Substitutions in a minibinder against a DUF3293 domain-containing protein

How does a small protein grip a surface where nonpolar side chains lie among acidic ones? Covering the nonpolar groups is generally favorable, but pulling a carboxylate away from water has a cost. That is the problem posed by this site on a DUF3293 domain-containing protein from Campylobacterales, and our binder is a helical protein of 92 residues. All structures and binding outcomes here are computed predictions, and none comes from an assay.

Target sequence: MKEIYDNTHFKISHNTEEIDFTIDTLPSYEPFNAPFAILTAWNPNNQPLSLEENTARNKQLFEKLLEYGHPFDEALGYLDDHSEVSYCIYEITFEEAIELAKAEEQYAIFYRSATHVGYYECETGVAITERALEK

Starting binder: DAPRLKELVMRLAERLGAQADPEARALWRKIAARLERARREESLEAILKMLFDLRRVIKAKKRGDEAYAERYRQAALQKLRDFDEAGFSREN

Here is the predicted structure of the unmutated complex.
């Protein structure tokens, strides 16, 4: 649903600062001015799981990210009273991010490339909603 | 668990140390000293954030971006000070 994604907020903890943005208010400064992904292992196939199950899934994703070596920050994706603990993953390609999210059985990811920012369906790579970035 | 996390963090630190120039290696040594003594997940996670800063320093130096490298060197040094002030270095 395009409207839900457009209104979703991300709160990122970076260097003891908390940064909050939507697809329309993406920061233009480091580290958000280079490619990154936001994705989670919570609620695979959009099926609500318990907090305990979701925590265990994200712990496994955390360890996988360490093995890959991408820098990352903890993130919270939220809209209204729904939230998902997520990771903001830097220095990652679109293909790497999609492959990772597919392994976690996720429907979509948030991705910022050099030219666009958006939500992309994992199965197809097609934009659900996106914006062109300013030069 | 903490032993597993420490193993993963130590592998990352080893990879970064191998890539570091002399200035980055000085920072690496400070981080590695704390990592060697760390045993709790909270301590290891704080050290991990320092290692992410170090990675940014190393990559910036390779591309010649000294201002970016200095910014993240200072971020890592601040994290080291915060780590010591919080008492994480006293885990024995």
């Amino acid at each position: 649903m395009k409207e839900i994604y457009d209104n979703t907020h991300f709160k990122i903890s970076h260097n003891t600062e908390e940064i909050d943005f939507t697809i329309d208010t993406l920061p233009s400064y480091e580290p958000f001015n280079a490619p990154f992904a936001i994705l989670t292992a919570w609620n695979p196939n959009n099926q609500p799981l318990s907090l305990e199950e979701n925590t265990a899934r994200n712990k496994q994703l955390f360890e996988k990210l360490l093995e890959y070596g991408h820098p990352f920050d903890e993130a919270l994706g939220y809209l209204d009273d729904h939230s998902e603990v997520s990771y903001c993953i830097y220095e990652i390609t679109f293909e790497e991010a999609i492959e990772l999210a597919k392994a976690e059985e996720q429907y979509a990811i948030f991705y910022r490339s050099a030219t666009h920012v958006g939500y992309y369906e994992c199965e197809t790579g097609v934009a659900i909603t996106e914006r062109a970035l300013e030069k | 668990d903490a032993p597993r996390l420490k193993e993963l963090v130590m592998r990352l630190a080893e990879r970064l140390g191998a890539q570091a120039d002399p200035e980055a290696r000085a920072l690496w040594r400070k981080i590695a000293a704390r990592l060697e003594r760390a045993r709790r997940e909270e301590s290891l996670e704080a050290i991990l954030k320092m290692l992410f800063d170090l990675r940014r320093v190393i990559k910036a130096k390779k591309r010649g971006d000294e201002a970016y490298a200095e910014r993240y060197r200072q971020a890592a040094l601040q994290k080291l000070r915060d780590f010591d002030e919080a008492g994480f270095s006293r885990e024995n």

In the starting model, binder helix 1 lies against the target helix bearing F62, E63, L66 and E67. Helix 3 also meets that helix and reaches the target's P71, F72, D73 and E91, while helix 4 faces its H14, N15 and E30. Each trial alters the current lead, initially the starting binder, and is judged against it.

1. Q: Does D1E/K49E leave binding unchanged? A: No, predicted binding goes down sharply. K49, on binder helix 3, hydrogen-bonds to the backbone of target F72 and forms a salt bridge with target D73. Glutamate instead sets a negative charge beside that aspartate. Binder residue 1 only grazes target K59 in either form, so repulsion at 49 is the likelier cause, though the pair does not isolate it. We keep the starting binder.

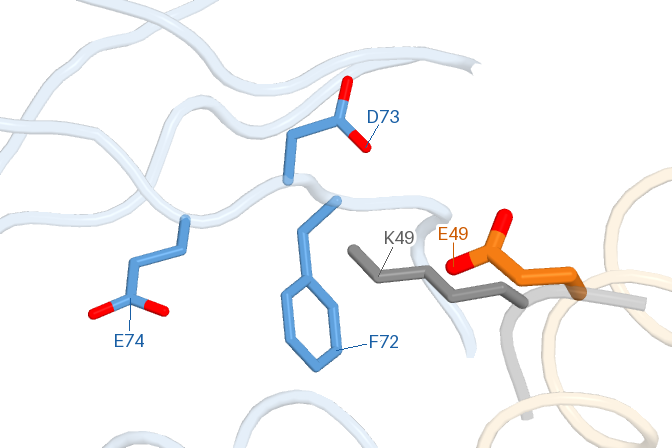
K49E is shown near target F72, D73 and E74, with the old side chain gray, the new one orange and target residues blue. Dashes in these pictures mark polar contacts in a single prediction; the discussion ignores those that don't recur across predictions.

2. Q: Does the R15N/K49R variant lose affinity for the target? A: Yes, predicted affinity is lost. Arginine at binder position 49 keeps both of lysine's interactions. On helix 1, R15 brushes target L66, E67 and G69, whereas the shorter asparagine makes no lasting contact. Lost reach at 15 is therefore a reasonable suspect. Neither substitution is kept.

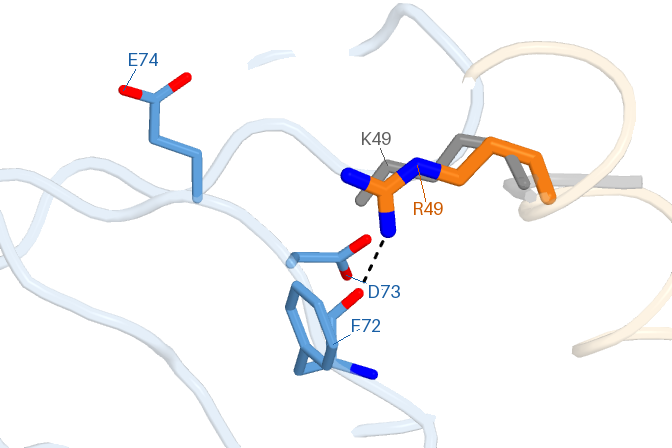
K49R is shown beside target F72, D73 and E74.

3. Q: May I ask whether Y72E reduces how well the binder holds onto the target? A: Yes, the predicted hold is greatly reduced. Y72, on binder helix 4, hydrogen-bonds to target H14. Glutamate gives up that bond and sits close to target E30, where repulsion between the two acids plausibly does the damage. The current lead stands.

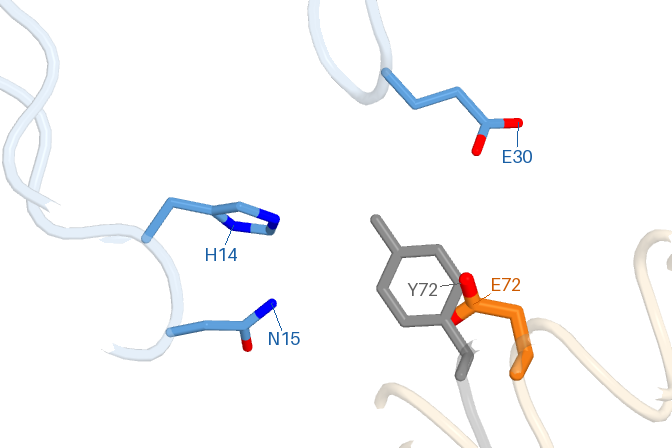
Y72E is shown with target H14, N15 and E30.

4. Q: Does E45M weaken the interaction between the binder and the target? A: No, the modelled interaction tightens. E45, on binder helix 3, hardly meets target F62, while methionine rests against its ring. A flexible, nonpolar side chain probably suits this aromatic surface better than a carboxylate does. E45M joins the current lead.

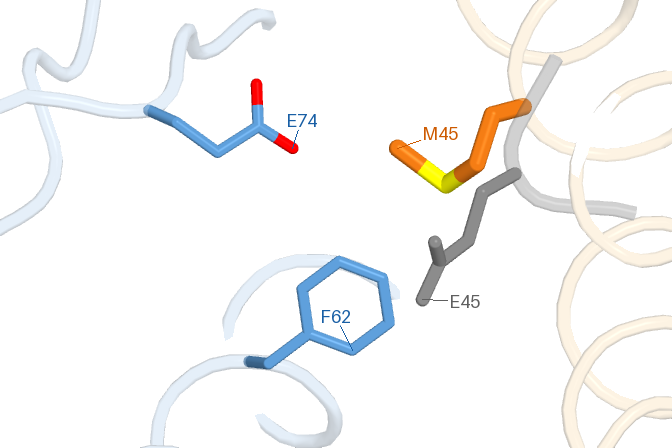
E45M is shown with target F62 and E74.

5. Q: How would L8F/K49N change the binder's engagement with the target? A: It weakens predicted engagement greatly. On binder helix 1, phenylalanine lies against target E63 and L66, as leucine does. Asparagine at 49 loses the bond to target F72 and the salt bridges to D73 and E74, and a hydrogen bond that binder Y72 makes to target E30 in the current lead also disappears. Either the bulkier ring or these polar losses could be responsible. We keep neither substitution.

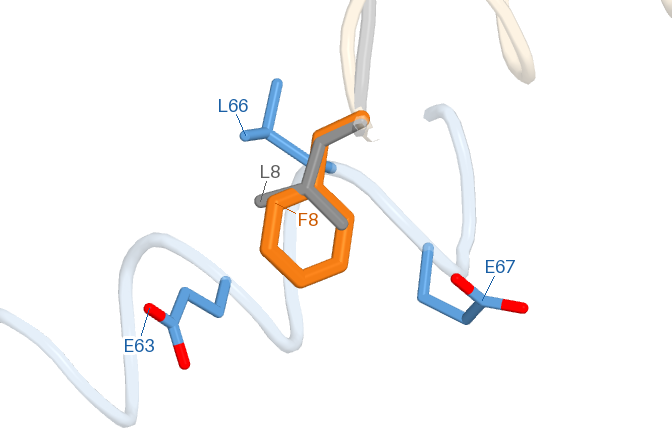
L8F is shown against target E63, L66 and E67.

6. Q: Would ordering R15V give me a better binder than I have now? A: No, a worse one is predicted. In the current lead, binder R15 hydrogen-bonds to the backbone of target L66 and E67, near the end of their helix. Valine is short, has no side-chain donor and makes no persistent contact, which likely explains the decline. Arginine stays.

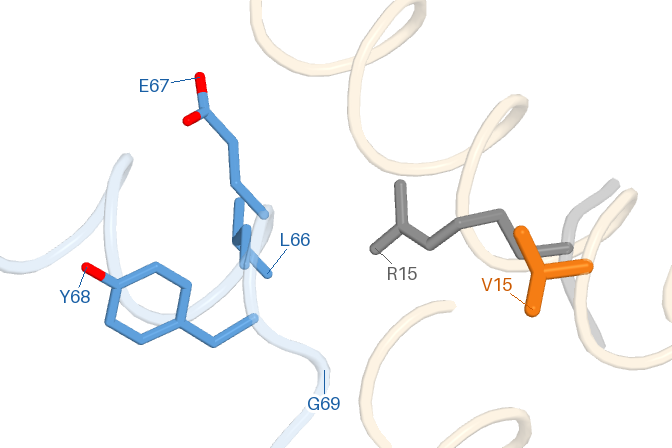
R15V is shown near target L66, E67, Y68 and G69.

7. Q: Does L48K/F52Y leave binding unchanged? A: No, computed binding drops steeply. On binder helix 3, L48 rests on target L66, and F52 on target P71 and F72. The variant cannot be placed reliably, so we have no new contacts to read. Burying a charge at 48 or a hydroxyl at 52 could be costly, but we cannot divide the blame. Both are set aside.

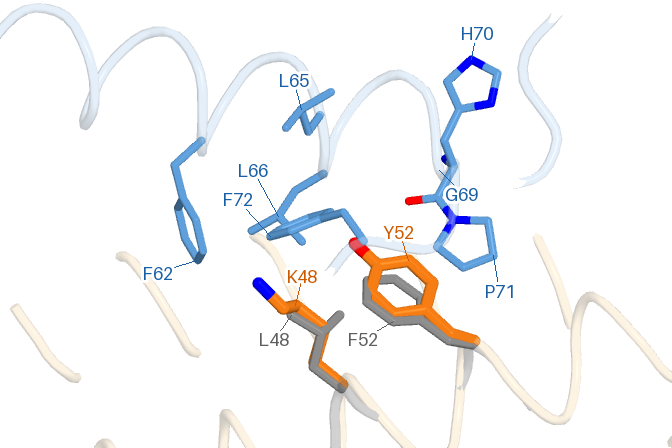
L48K/F52Y is laid onto the earlier design's pose, near target residues including F62, L66, P71 and F72.

8. Q: Does the A32E variant lose affinity for the target? A: No, predicted affinity is about the same. Binder position 32 is on helix 2, and neither alanine nor glutamate there keeps in contact with the target. The added charge presumably lies too far away to matter. The current lead is unchanged.

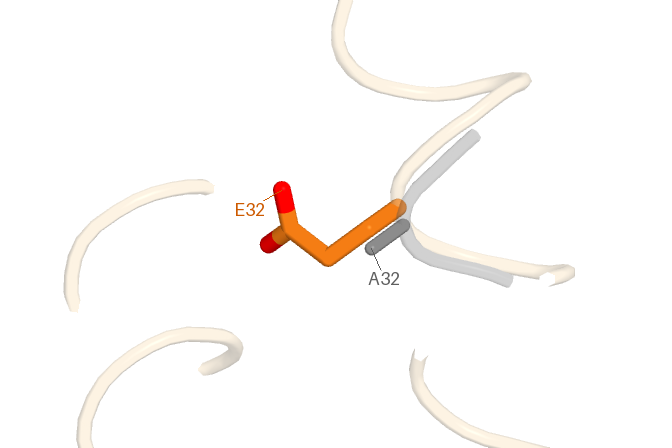
A32E is shown with no target residue close enough to draw.

9. Q: If you don't mind my asking, does R56K loosen the binder's hold? A: No, the modelled hold is essentially unaffected. R56, on binder helix 3, leans on target P71, while lysine only skims target E91. The positive charge survives, and the lost packing apparently counts for little. We retain arginine.

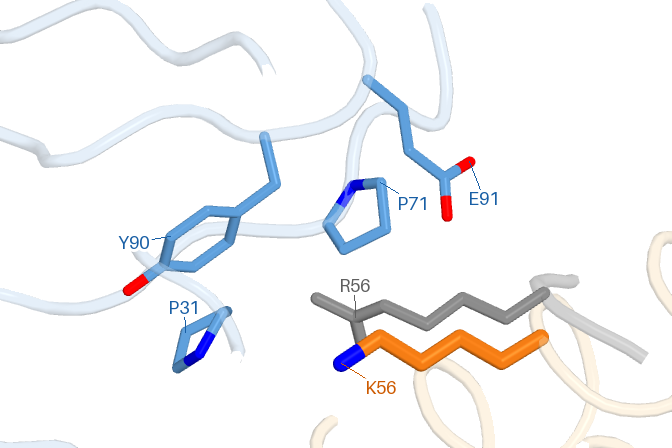
R56K is shown with target P31, P71, Y90 and E91.

10. Q: Does R55Y weaken the interaction between the binder and the target? A: No, the interaction is predicted to tighten. R55, on binder helix 3, lies against target G69 and P71, hydrogen-bonds to the G69 backbone and pairs with target E91. Tyrosine covers target G69, H70 and P71 and hydrogen-bonds to H70. A flat ring with a polar tip seems to fit this loop well enough to outweigh the lost salt bridge. R55Y is carried forward with E45M.

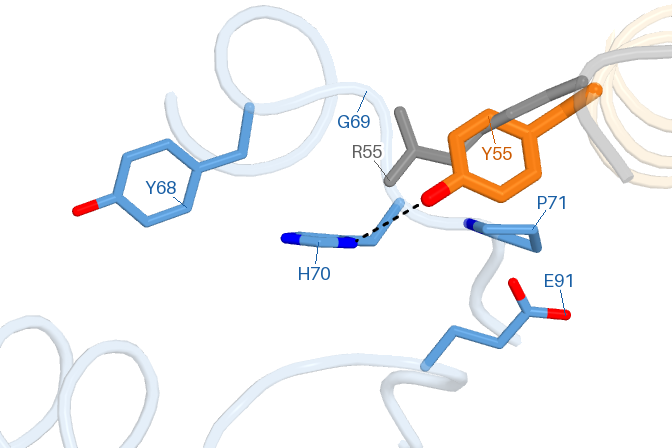
R55Y is shown with target Y68, G69, H70, P71 and E91.

11. Q: How would L8Y/R15E change the binder's engagement with the target? A: It makes predicted engagement far weaker. In the current lead, binder L8 sits on target E63 and L66, and binder R15 adds a salt bridge with target E67 to its backbone bonds. The variant docks differently, with Y8 against target W42, L51, T55 and V85, and E15 paired with target K59. Bulk at 8, an acid facing E67, or both may disfavor the original pose. Neither is kept.

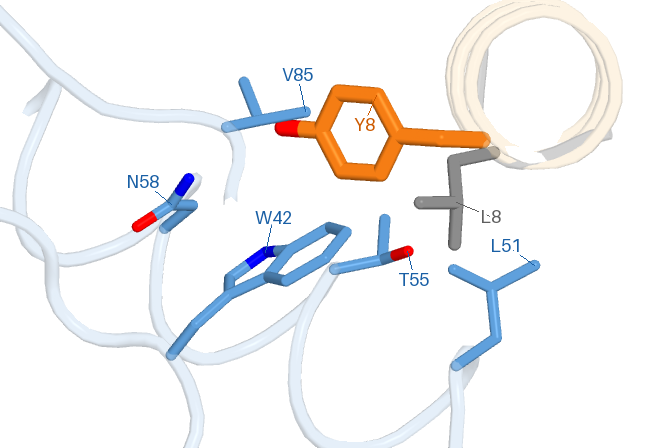
L8Y is shown with the old binder laid onto the new pose, near target W42, L51, T55, N58 and V85.

12. Q: Would ordering P22E/Y72M give me a better binder than I have now? A: Yes, a better binder is predicted. Binder position 22, on helix 2, has no stable target contact before or after. Position 72 by now only grazes target E30, whether as tyrosine or methionine. The contacts do not explain the gain, and neither substitution can claim it alone. Both enter the current lead.

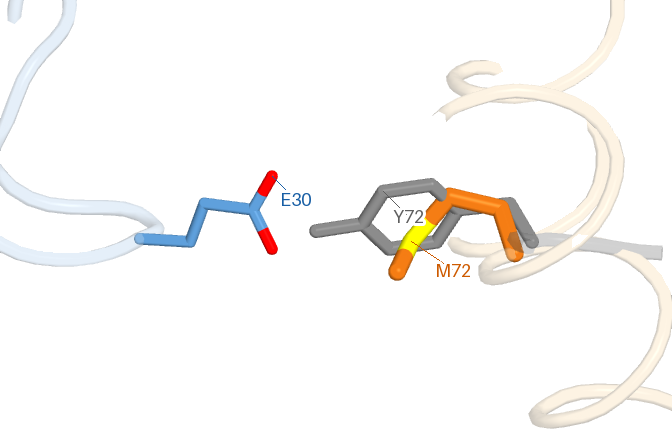
Y72M is shown beside target E30.

13. Q: Does K49R alone leave binding unchanged? A: Yes, predicted binding is about the same. This time arginine holds no regular contact, so the binder forgoes lysine's links to target F72 and D73 at little apparent cost. That strengthens our suspicion of R15N in trial 2. Lysine stays.

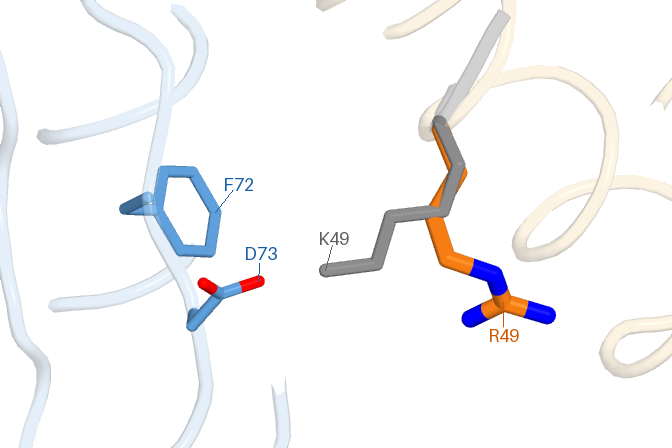
K49R is shown with target F72 and D73.

14. Q: Does the R11W/Y68K variant lose affinity for the target? A: Yes, the predicted loss is large. On binder helix 1, tryptophan replaces a salt bridge to target E67 with simple packing. On helix 4, Y68 rests against target E30, which lysine scarcely reaches despite its opposite charge. Elsewhere, binder R15 loses its bond to target L66, and binder Y55 loses its packing on target G69 and its bond to H70. A new salt bridge from binder K59 to target E91 apparently cannot offset this disturbance, which we cannot assign to either substitution alone. Both are dropped.

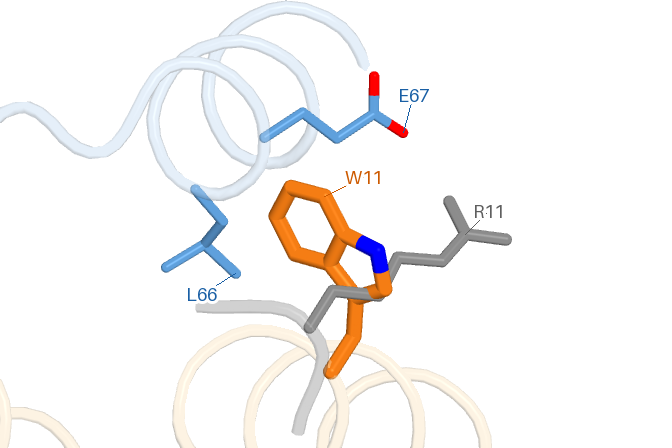
R11W is shown near target L66 and E67.

15. Q: Might I ask whether K49N alone reduces the binder's hold? A: No, the computed hold is largely unaffected. Asparagine loses the bond to target F72 and the salt bridge to D73, so these again appear dispensable. This points toward L8F in trial 5, although the current lead has changed since then. K49N is not adopted.

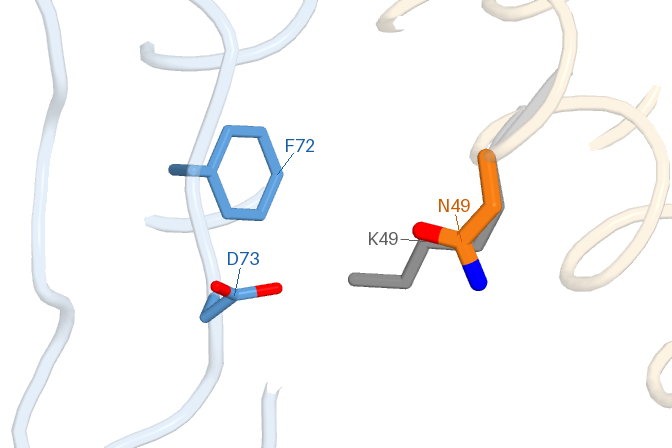
K49N is shown with target F72 and D73.

16. Q: Does L48Y weaken the interaction between the binder and the target? A: Yes, it weakens the predicted interaction. Binder L48 touches target L66, and tyrosine extends that to F62 and F72. Yet binder Y55 loses its packing against target G69 and H70, along with its hydrogen bond. The larger ring may gain its own contacts by nudging helix 3 off the loop. Leucine stays.

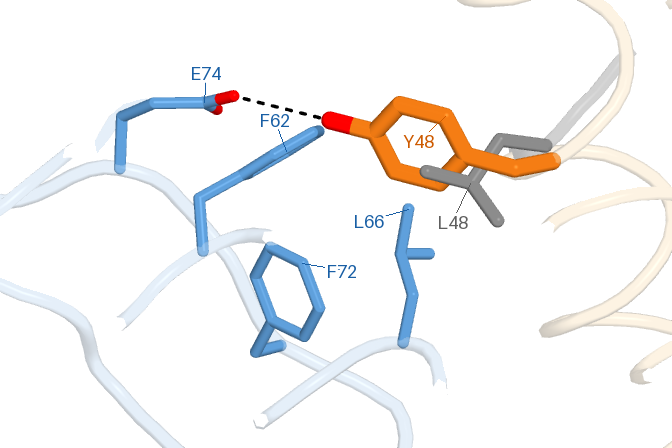
L48Y is shown among target F62, L66, F72 and E74.

The best design overall is the one from trial 12, carrying P22E/E45M/R55Y/Y72M. It is predicted to bind far better than the starting binder, and its interface is modelled with confidence.

Final binder: DAPRLKELVMRLAERLGAQADEEARALWRKIAARLERARREESLMAILKMLFDLYRVIKAKKRGDEAYAERMRQAALQKLRDFDEAGFSREN

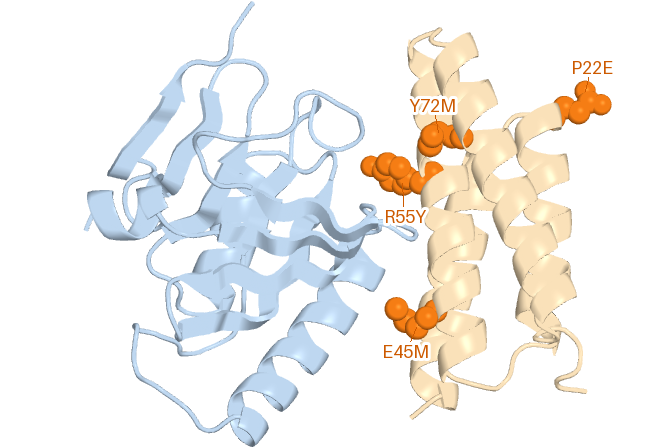
The whole final complex is shown with the target pale blue, the binder pale orange and side chains that differ from the start as orange spheres.

So what does this target want? The predictions favor a nonpolar center, with binder L5 and M45 on target F62, binder L8 and L48 on target L66, and binder F52 on target P71 and F72. Beside it, they favor tyrosine at binder position 55 to cover the target's G69 to P71 loop and bond to H70, and a long donor, arginine, at 15 to reach the backbone of target L66 and E67. Around the rim of the final model, binder R4, R11 and R71 pair with target E63, E67 and E30, while binder Y68 rests on E30 and K79 bonds to target N15.

Binder position 49 tolerates lysine, arginine or asparagine, 56 tolerates lysine, and 32 tolerates glutamate. The predictions disfavor acids facing the target's acids, most clearly at binder position 72 and probably at 49 and 15. They also disfavor short side chains at 15, tyrosine at 48 and, on the evidence of paired substitutions only, aromatic rings at 8 and added polarity in the center. A new contact seems worth having only if it leaves the important ones around it in place.